Swapping side chains on a minibinder for an Acinetobacter phage tail protein

The target is a phage tail protein from Acinetobacter: MTTQAQTENLAAITPVSKLVKLSHGIKLGDNTIFEITVRKPNVSHLKGINLRQLLDLNVDELKKLLPRITSPAIPEAAIDNMEILDFTTLTGDALSFLAPAAQATPTE

The starting minibinder is: SMVEELKNQIKEMKEIENLDEANTFGMRIYVAIRFFGRMNPQARKEAKELLKMLVSAFEEKGSLEHAEFVKSKVDSQ

Predicted complex (target, then binder):
Amino acid sequence: MTTQAQTENLAAITPVSKLVKLSHGIKLGDNTIFEITVRKPNVSHLKGINLRQLLDLNVDELKKLLPRITSPAIPEAAIDNMEILDFTTLTGDALSFLAPAAQATPTE
Amino acid sequence: SMVEELKNQIKEMKEIENLDEANTFGMRIYVAIRFFGRMNPQARKEAKELLKMLVSAFEEKGSLEHAEFVKSKVDSQ
């Protein structure tokens, strides 16, 4: 049985989501949002995605992944209109879940 | 300039004490460098050098898996 302190320590060491703060924000309908939660992708989120191209920052692959792993879900049309600085930040945080795992051999 | 801004961000990354925060910031820098390098041939050359600097920064932090990932992308830039 995990204590509350152990649960909080595990979350701090291995986060499963990250809050992304945007400088210019994303317009969703009539609202502009400046904070998006991005979650660690699982296998179902990666279905139909070319992982090599994604890790090479292919924009079409990123536009497939980001709607699936963001809360609120960011549609492709909103991604198309993002300021590049915000897109860079969001992509970097999303990629932070994937890049070391894609290169790493299993460790104990 | 963009090159100097990216160099400054790499320096800032090395000063972040929390390793997960440093690695996350480092991955933002990685993305910024690669997008910058797509603008023109001179930017591509500068981006390759910036990626090498980022590799060294990850190595200095002890983030060897991140360093190896970025290193694998230097030649494909």

All structures and binding outcomes here come from computation, and none has been measured.

Q: Binder M27, on helix 2, rests against target L95, S96 and A99, while K73, on helix 4, forms a salt bridge with target D56. What does M27S+K73N do?

A: It comes out far behind the starting design in the prediction. No reliable binding arrangement emerges. Tiny serine may leave a hydrophobic patch uncovered, though the two swaps are not tested separately.

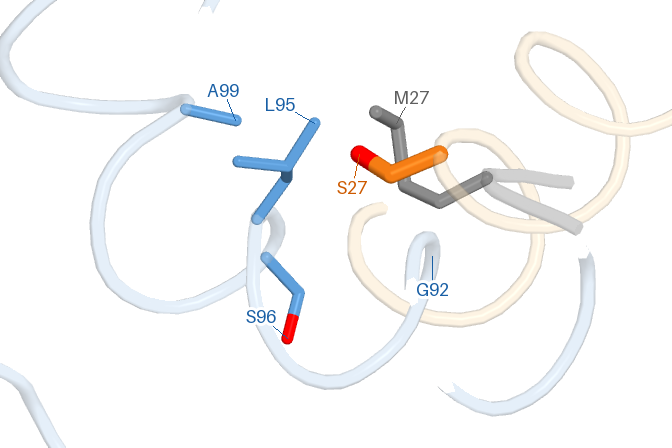
M27S beside target G92, L95, S96 and A99, with the old side chain gray, the new one orange and target residues blue. Each close-up shows one of several predicted models, with close polar atoms joined by dashes; the text follows the consensus of the predictions, so the two can differ.

Q: Binder Y30, on helix 2, hydrogen-bonds to the target's L55 backbone and touches L57 and L95. Binder E68 has no lasting contact. How does Y30P+E68R fare?

A: This variant also lands far behind in the prediction and cannot be placed on the target with confidence. Proline lacks the backbone NH that a helix relies on, so it probably distorts helix 2.

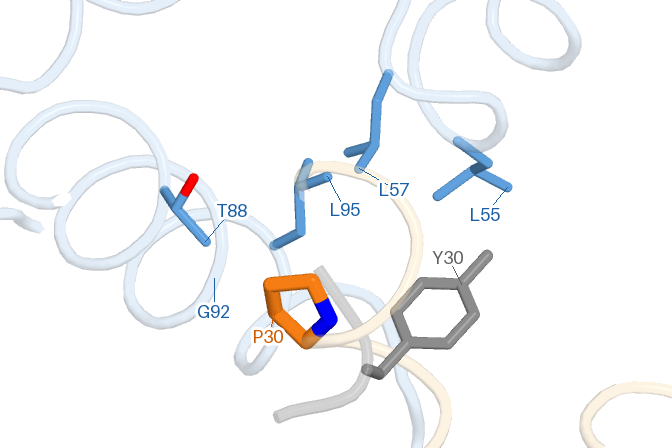
Y30P with target L55, L57, T88, G92 and L95.

Q: Binder R34, on helix 2, pairs with target D56 and leans on L57. What about R34E+E68D, which also shortens the binder's noncontacting E68?

A: The prediction puts it behind. E34 still touches target L57, but the salt bridge is gone, and D68 makes no steady contact. An acid is probably a poor neighbor for the target's acidic D56.

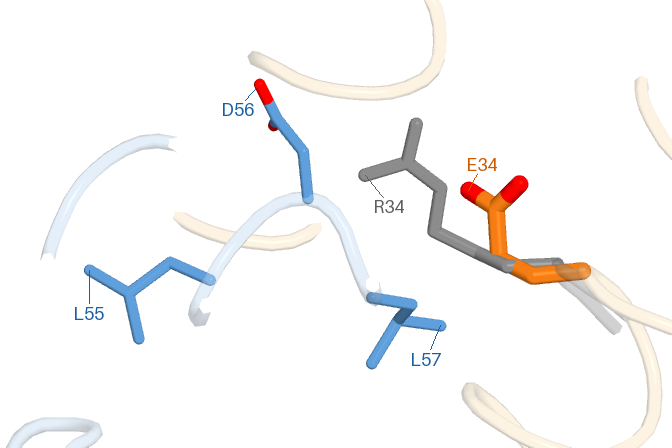
R34E near target L55, D56 and L57.

Q: Binder N18 lies in a loop with no steady target contact, and H66, on helix 4, touches target P100. What comes of N18D+H66T?

A: It comes out ahead in the prediction and becomes the working design. D18 stays off the target and T66 only grazes target P100, so the contacts do not explain the gain.

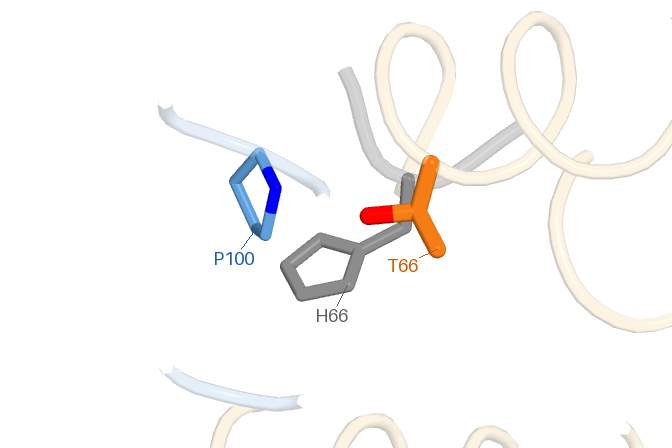
H66T beside target P100.

Q: Binder R28, on helix 2, lies against target T89 and G92 and forms a salt bridge with D93. The binder's loop residue S63 is off the interface. How does R28Q+S63N compare?

A: It falls far behind the working design in the prediction. Q28 keeps the packing and hydrogen-bonds to target D93, while N63 stays clear. Trading the salt bridge for a hydrogen bond does not readily explain so large a drop.

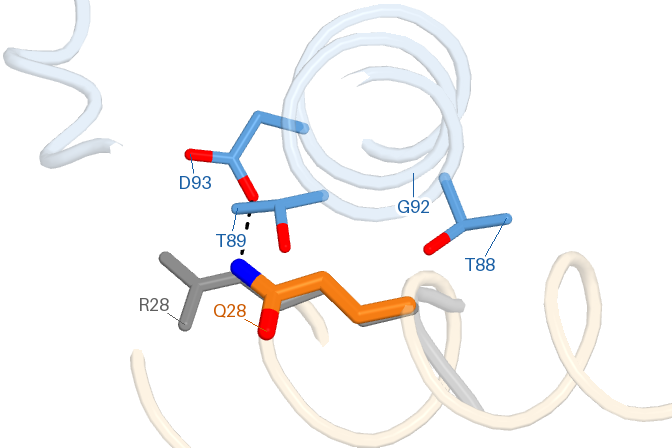
R28Q with target T88, T89, G92 and D93.

Q: Further along helix 2 from R28, binder R38 hydrogen-bonds to the backbone of target D56 and L57. What happens with R28H+R38Q?

A: In the prediction, it finishes far behind. H28 hydrogen-bonds to target D93, but Q38 loses touch with the target. Glutamine may be too short to reach the loop that arginine holds.

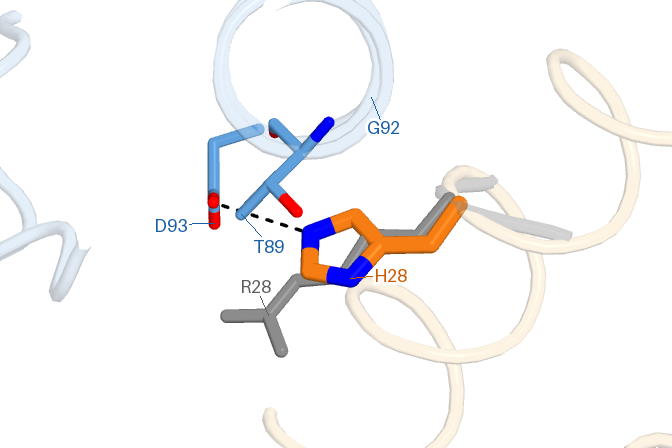
R28H near target T89, G92 and D93.

Q: Binder R34 and R38 both engage target D56 and L57. What if both change, in R34E+R38H?

A: The variant trails far behind in the prediction. E34 keeps only its contact with target L57, and H38 has no steady partner. Losing both the salt bridge and the backbone hydrogen bonds likely loosens this end of the helix.

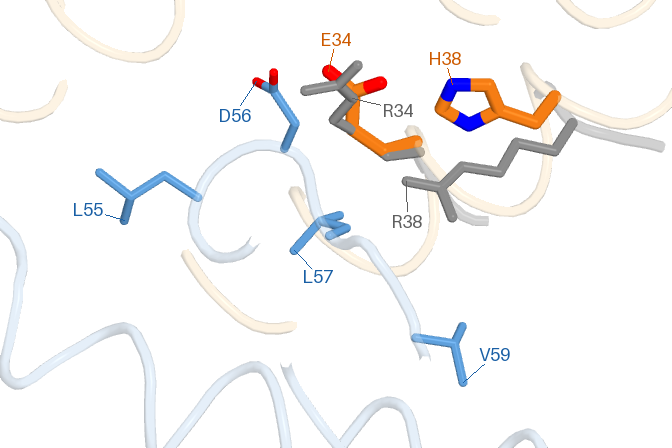
R34E+R38H with target L55, D56, L57 and V59.

Q: Binder M53, on helix 3, has no regular target contact, and T66 just brushes target P100. Where does M53E+T66Y land?

A: Far ahead in the prediction, and both swaps join N18D in the working design. Y66 hydrogen-bonds to the target's S96 backbone and lies across S96, A99 and P100, while binder E68 now reaches target Q103. E53 stays off the interface, so tyrosine's broad ring and hydroxyl are the likelier cause, though neither swap is tested alone.

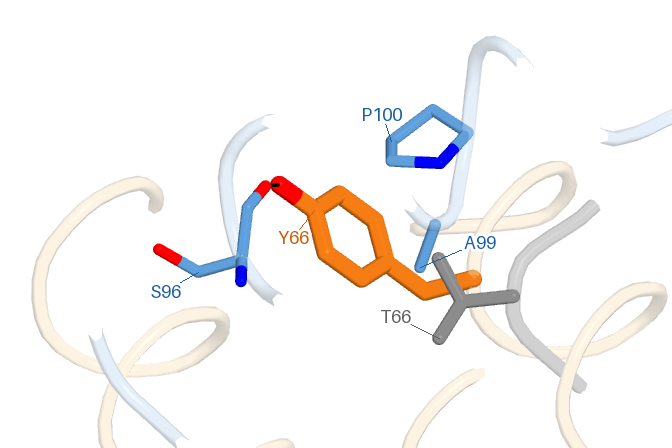
T66Y beside target S96, A99 and P100.

Q: Binder A32, on helix 2, skims target T88, and F69, on helix 4, sits against target L55, A99 and Q103. What does A32V+F69M bring?

A: It comes out behind in the prediction. V32 settles against target T88, but M69 keeps only target A99. A flexible chain may cover this patch less well than a flat ring.

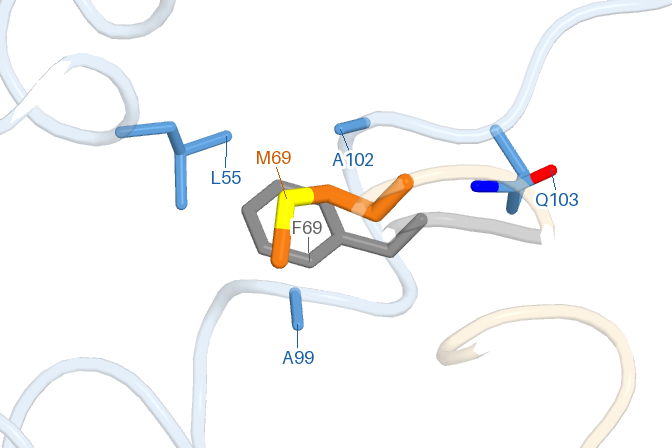
F69M with target L55, A99, A102 and Q103.

Q: On helix 4, binder E65 touches target P100, while K73 touches target L55 and pairs with D56. How about E65V+K73Y?

A: The prediction has it about level, so the working design stays. V65 adds target Q103, and Y73 hardly reaches target D56. Either the lysine's salt bridge is dispensable, or new contacts offset it, such as a hydrogen bond from binder R34 to the target's D56 backbone.

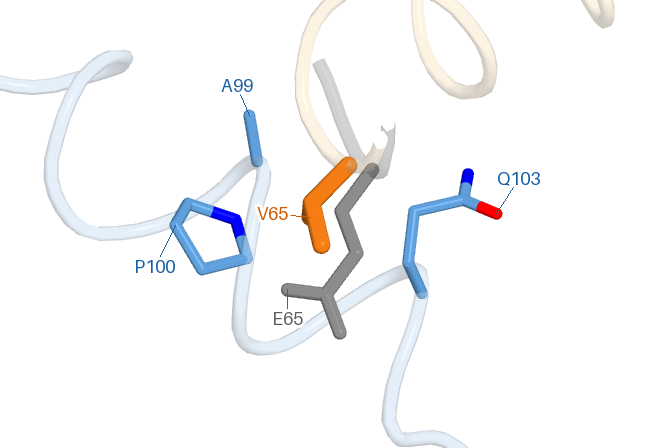
E65V near target A99, P100 and Q103.

Q: Binder Y30 and R38 hydrogen-bond to the target backbone from L55 to L57. What follows from Y30H+R38Q?

A: This pair ends up behind in the prediction. Neither new residue holds a steady contact, probably because both are shorter than the ones they replace.

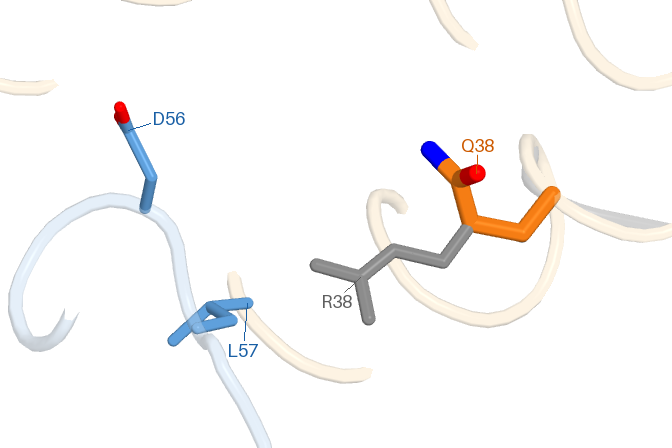
R38Q beside target D56 and L57.

Q: Binder Y66 covers target S96, A99 and P100, and E68 touches target Q103. How does Y66M+E68M do?

A: It drops behind in the prediction. M66 touches only target A99, and M68 leaves the interface. With no ring or hydroxyl, methionine seems unable to stand in for tyrosine.

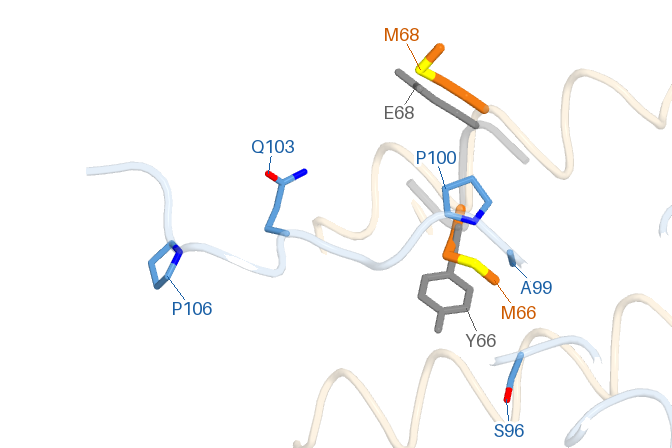
Y66M+E68M with target S96, A99, P100, Q103 and P106.

Q: Binder E65 meets target P100, and F69 meets target L55, A99 and Q103. What is the effect of E65M+F69W?

A: The prediction places it far behind. M65 adds target Q103 and A104, and W69 keeps target L55 and A99, but binder Y30 and Y66 both lose contacts. The bulkier ring may disturb its neighbors' fit.

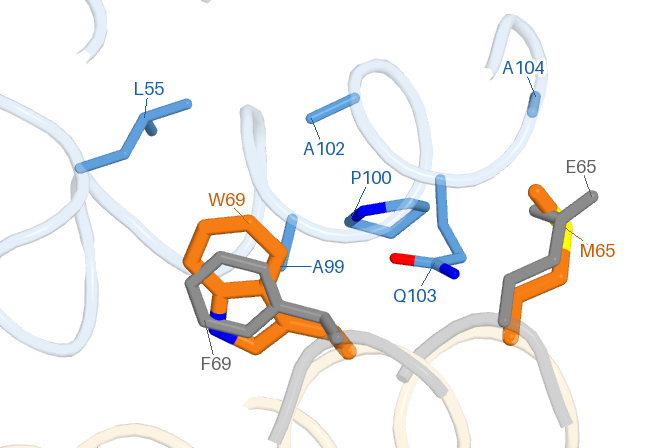
E65M+F69W with target L55, A99, P100, A102, Q103 and A104.

Q: The binder's Y30 and F69 both contact target L55. What if Y30I+F69R replaces both rings?

A: It comes out far behind in the prediction. I30 has no stable contact, R69 only brushes target P100 and Q103, and the binder shifts, bringing its M2 and E5 against target L85. The rings likely help set the binder's orientation.

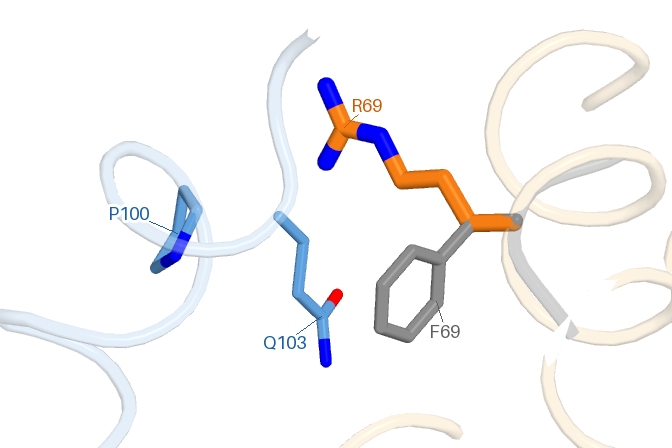
F69R near target P100 and Q103, with the old binder laid onto the new pose.

Q: Binder V31, on helix 2, nestles among target L57, T88 and T91, while E65 touches target P100. How does V31I+E65A turn out?

A: Far behind in the prediction. I31 adds target G92 and A65 keeps target P100, but binder R34 loses its salt bridge and binder F35 loses target I84. The extra methyl group may nudge helix 2 out of a snug fit.

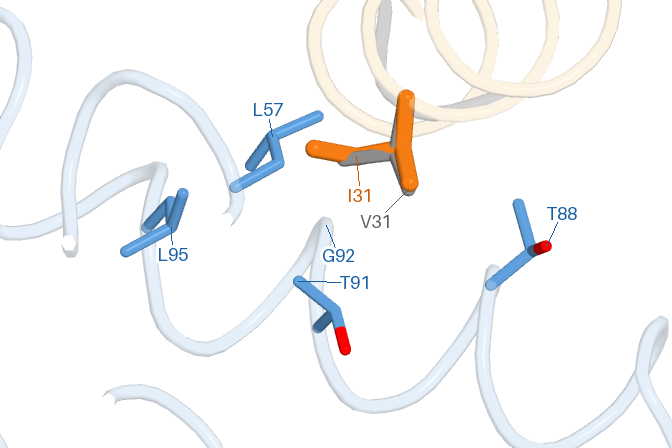
V31I among target L57, T88, T91, G92 and L95.

Q: Binder Y66 and F69 share target A99, and Y66 also bonds to the target's S96 backbone. What about Y66R+F69M?

A: The variant finishes behind in the prediction. R66 keeps the hydrogen bond, and M69 moves to target P100, Q103 and A104. Neither covers target A99, which suggests that ring packing matters beyond the hydrogen bond.

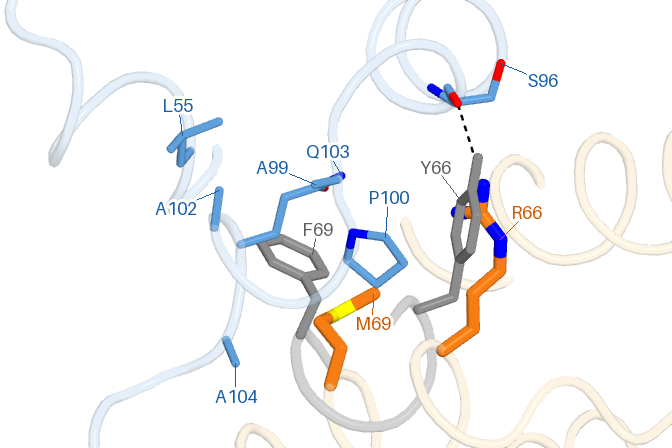
Y66R+F69M with target L55, S96, A99, P100, A102, Q103 and A104.

Q: Binder D20, on helix 2, forms a salt bridge with target K18, and F69 rests on target L55, A99 and Q103. What does D20F+F69I do?

A: In the prediction, it falls far behind. F20 touches target P15, K18 and F97, and I69 adds target A102. Binder positions 20 and 34 both lose their salt bridges, which may outweigh the added packing.

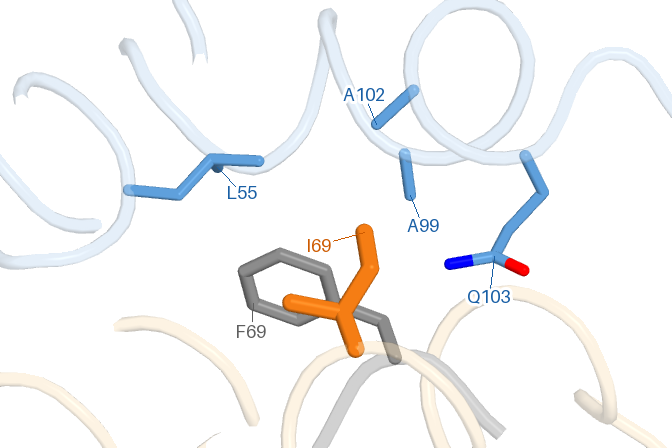
F69I beside target L55, A99, A102 and Q103.

Q: Binder F69 and K73 both touch target L55, and K73 pairs with target D56. Where does F69Y+K73Y stand?

A: It comes out behind in the prediction. Y69 takes over the hydrogen bond to the target's L55 backbone from binder Y30, and Y73 scarcely meets target D56. Since K73Y also appears in a level variant, the hydroxyl at 69 is the likelier cost.

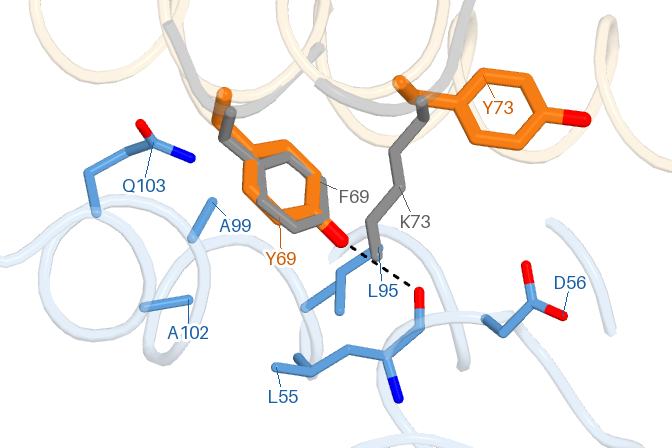
F69Y+K73Y with target L55, D56, L95, A99, A102 and Q103.

Q: Binder R28 and K73 form salt bridges with target D93 and D56, respectively. What comes of R28E+K73Y?

A: It runs about level in the prediction and is not kept. E28 lies against target T89, G92 and D93 despite the like charge, and Y73 only grazes target D56. Neither salt bridge appears essential, which leaves the large drop with R28Q+S63N unexplained.

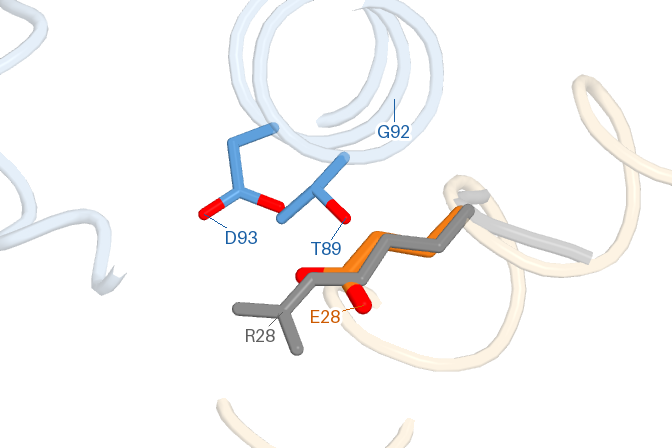
R28E near target T89, G92 and D93.

The best design overall carries N18D+M53E+H66Y relative to the start and comes out far ahead of it in the prediction: SMVEELKNQIKEMKEIEDLDEANTFGMRIYVAIRFFGRMNPQARKEAKELLKELVSAFEEKGSLEYAEFVKSKVDSQ

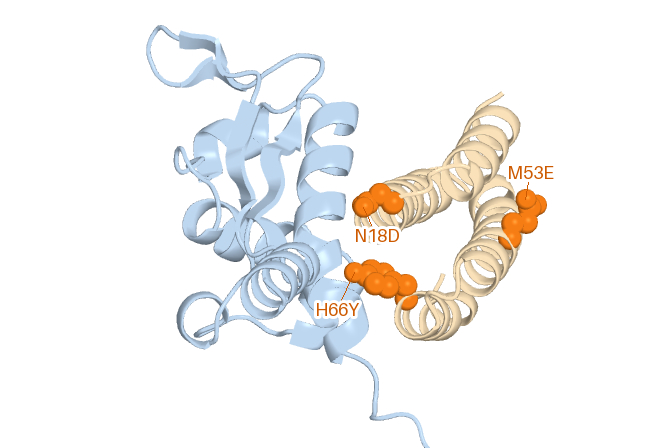
The final complex, with the target pale blue, the binder pale orange and side chains that differ from the start as orange spheres.

The predictions favor a binder that meets this target with two helices. On helix 2, that means hydrophobic M27, compact V31 and aromatic Y30 and F35 against target L57 and the target helix from I84 to A99. It also means long, positive R34 and R38 reaching target D56 and the adjoining backbone. On helix 4, the predictions favor tyrosine at 66, over target S96, A99 and P100, and phenylalanine at 69, against target L55, A99 and Q103. Because the swaps come in pairs, these preferences are inferences.

Charge at binder positions 28 and 73 looks more negotiable. The predictions argue against proline in helix 2, an acid at 34, shorter side chains at 27, 30 or 38, extra bulk at 31, and every replacement tried for F69. They also warn against adding contacts at the expense of the salt bridge from binder R34 to target D56, since every variant that loses it comes out behind.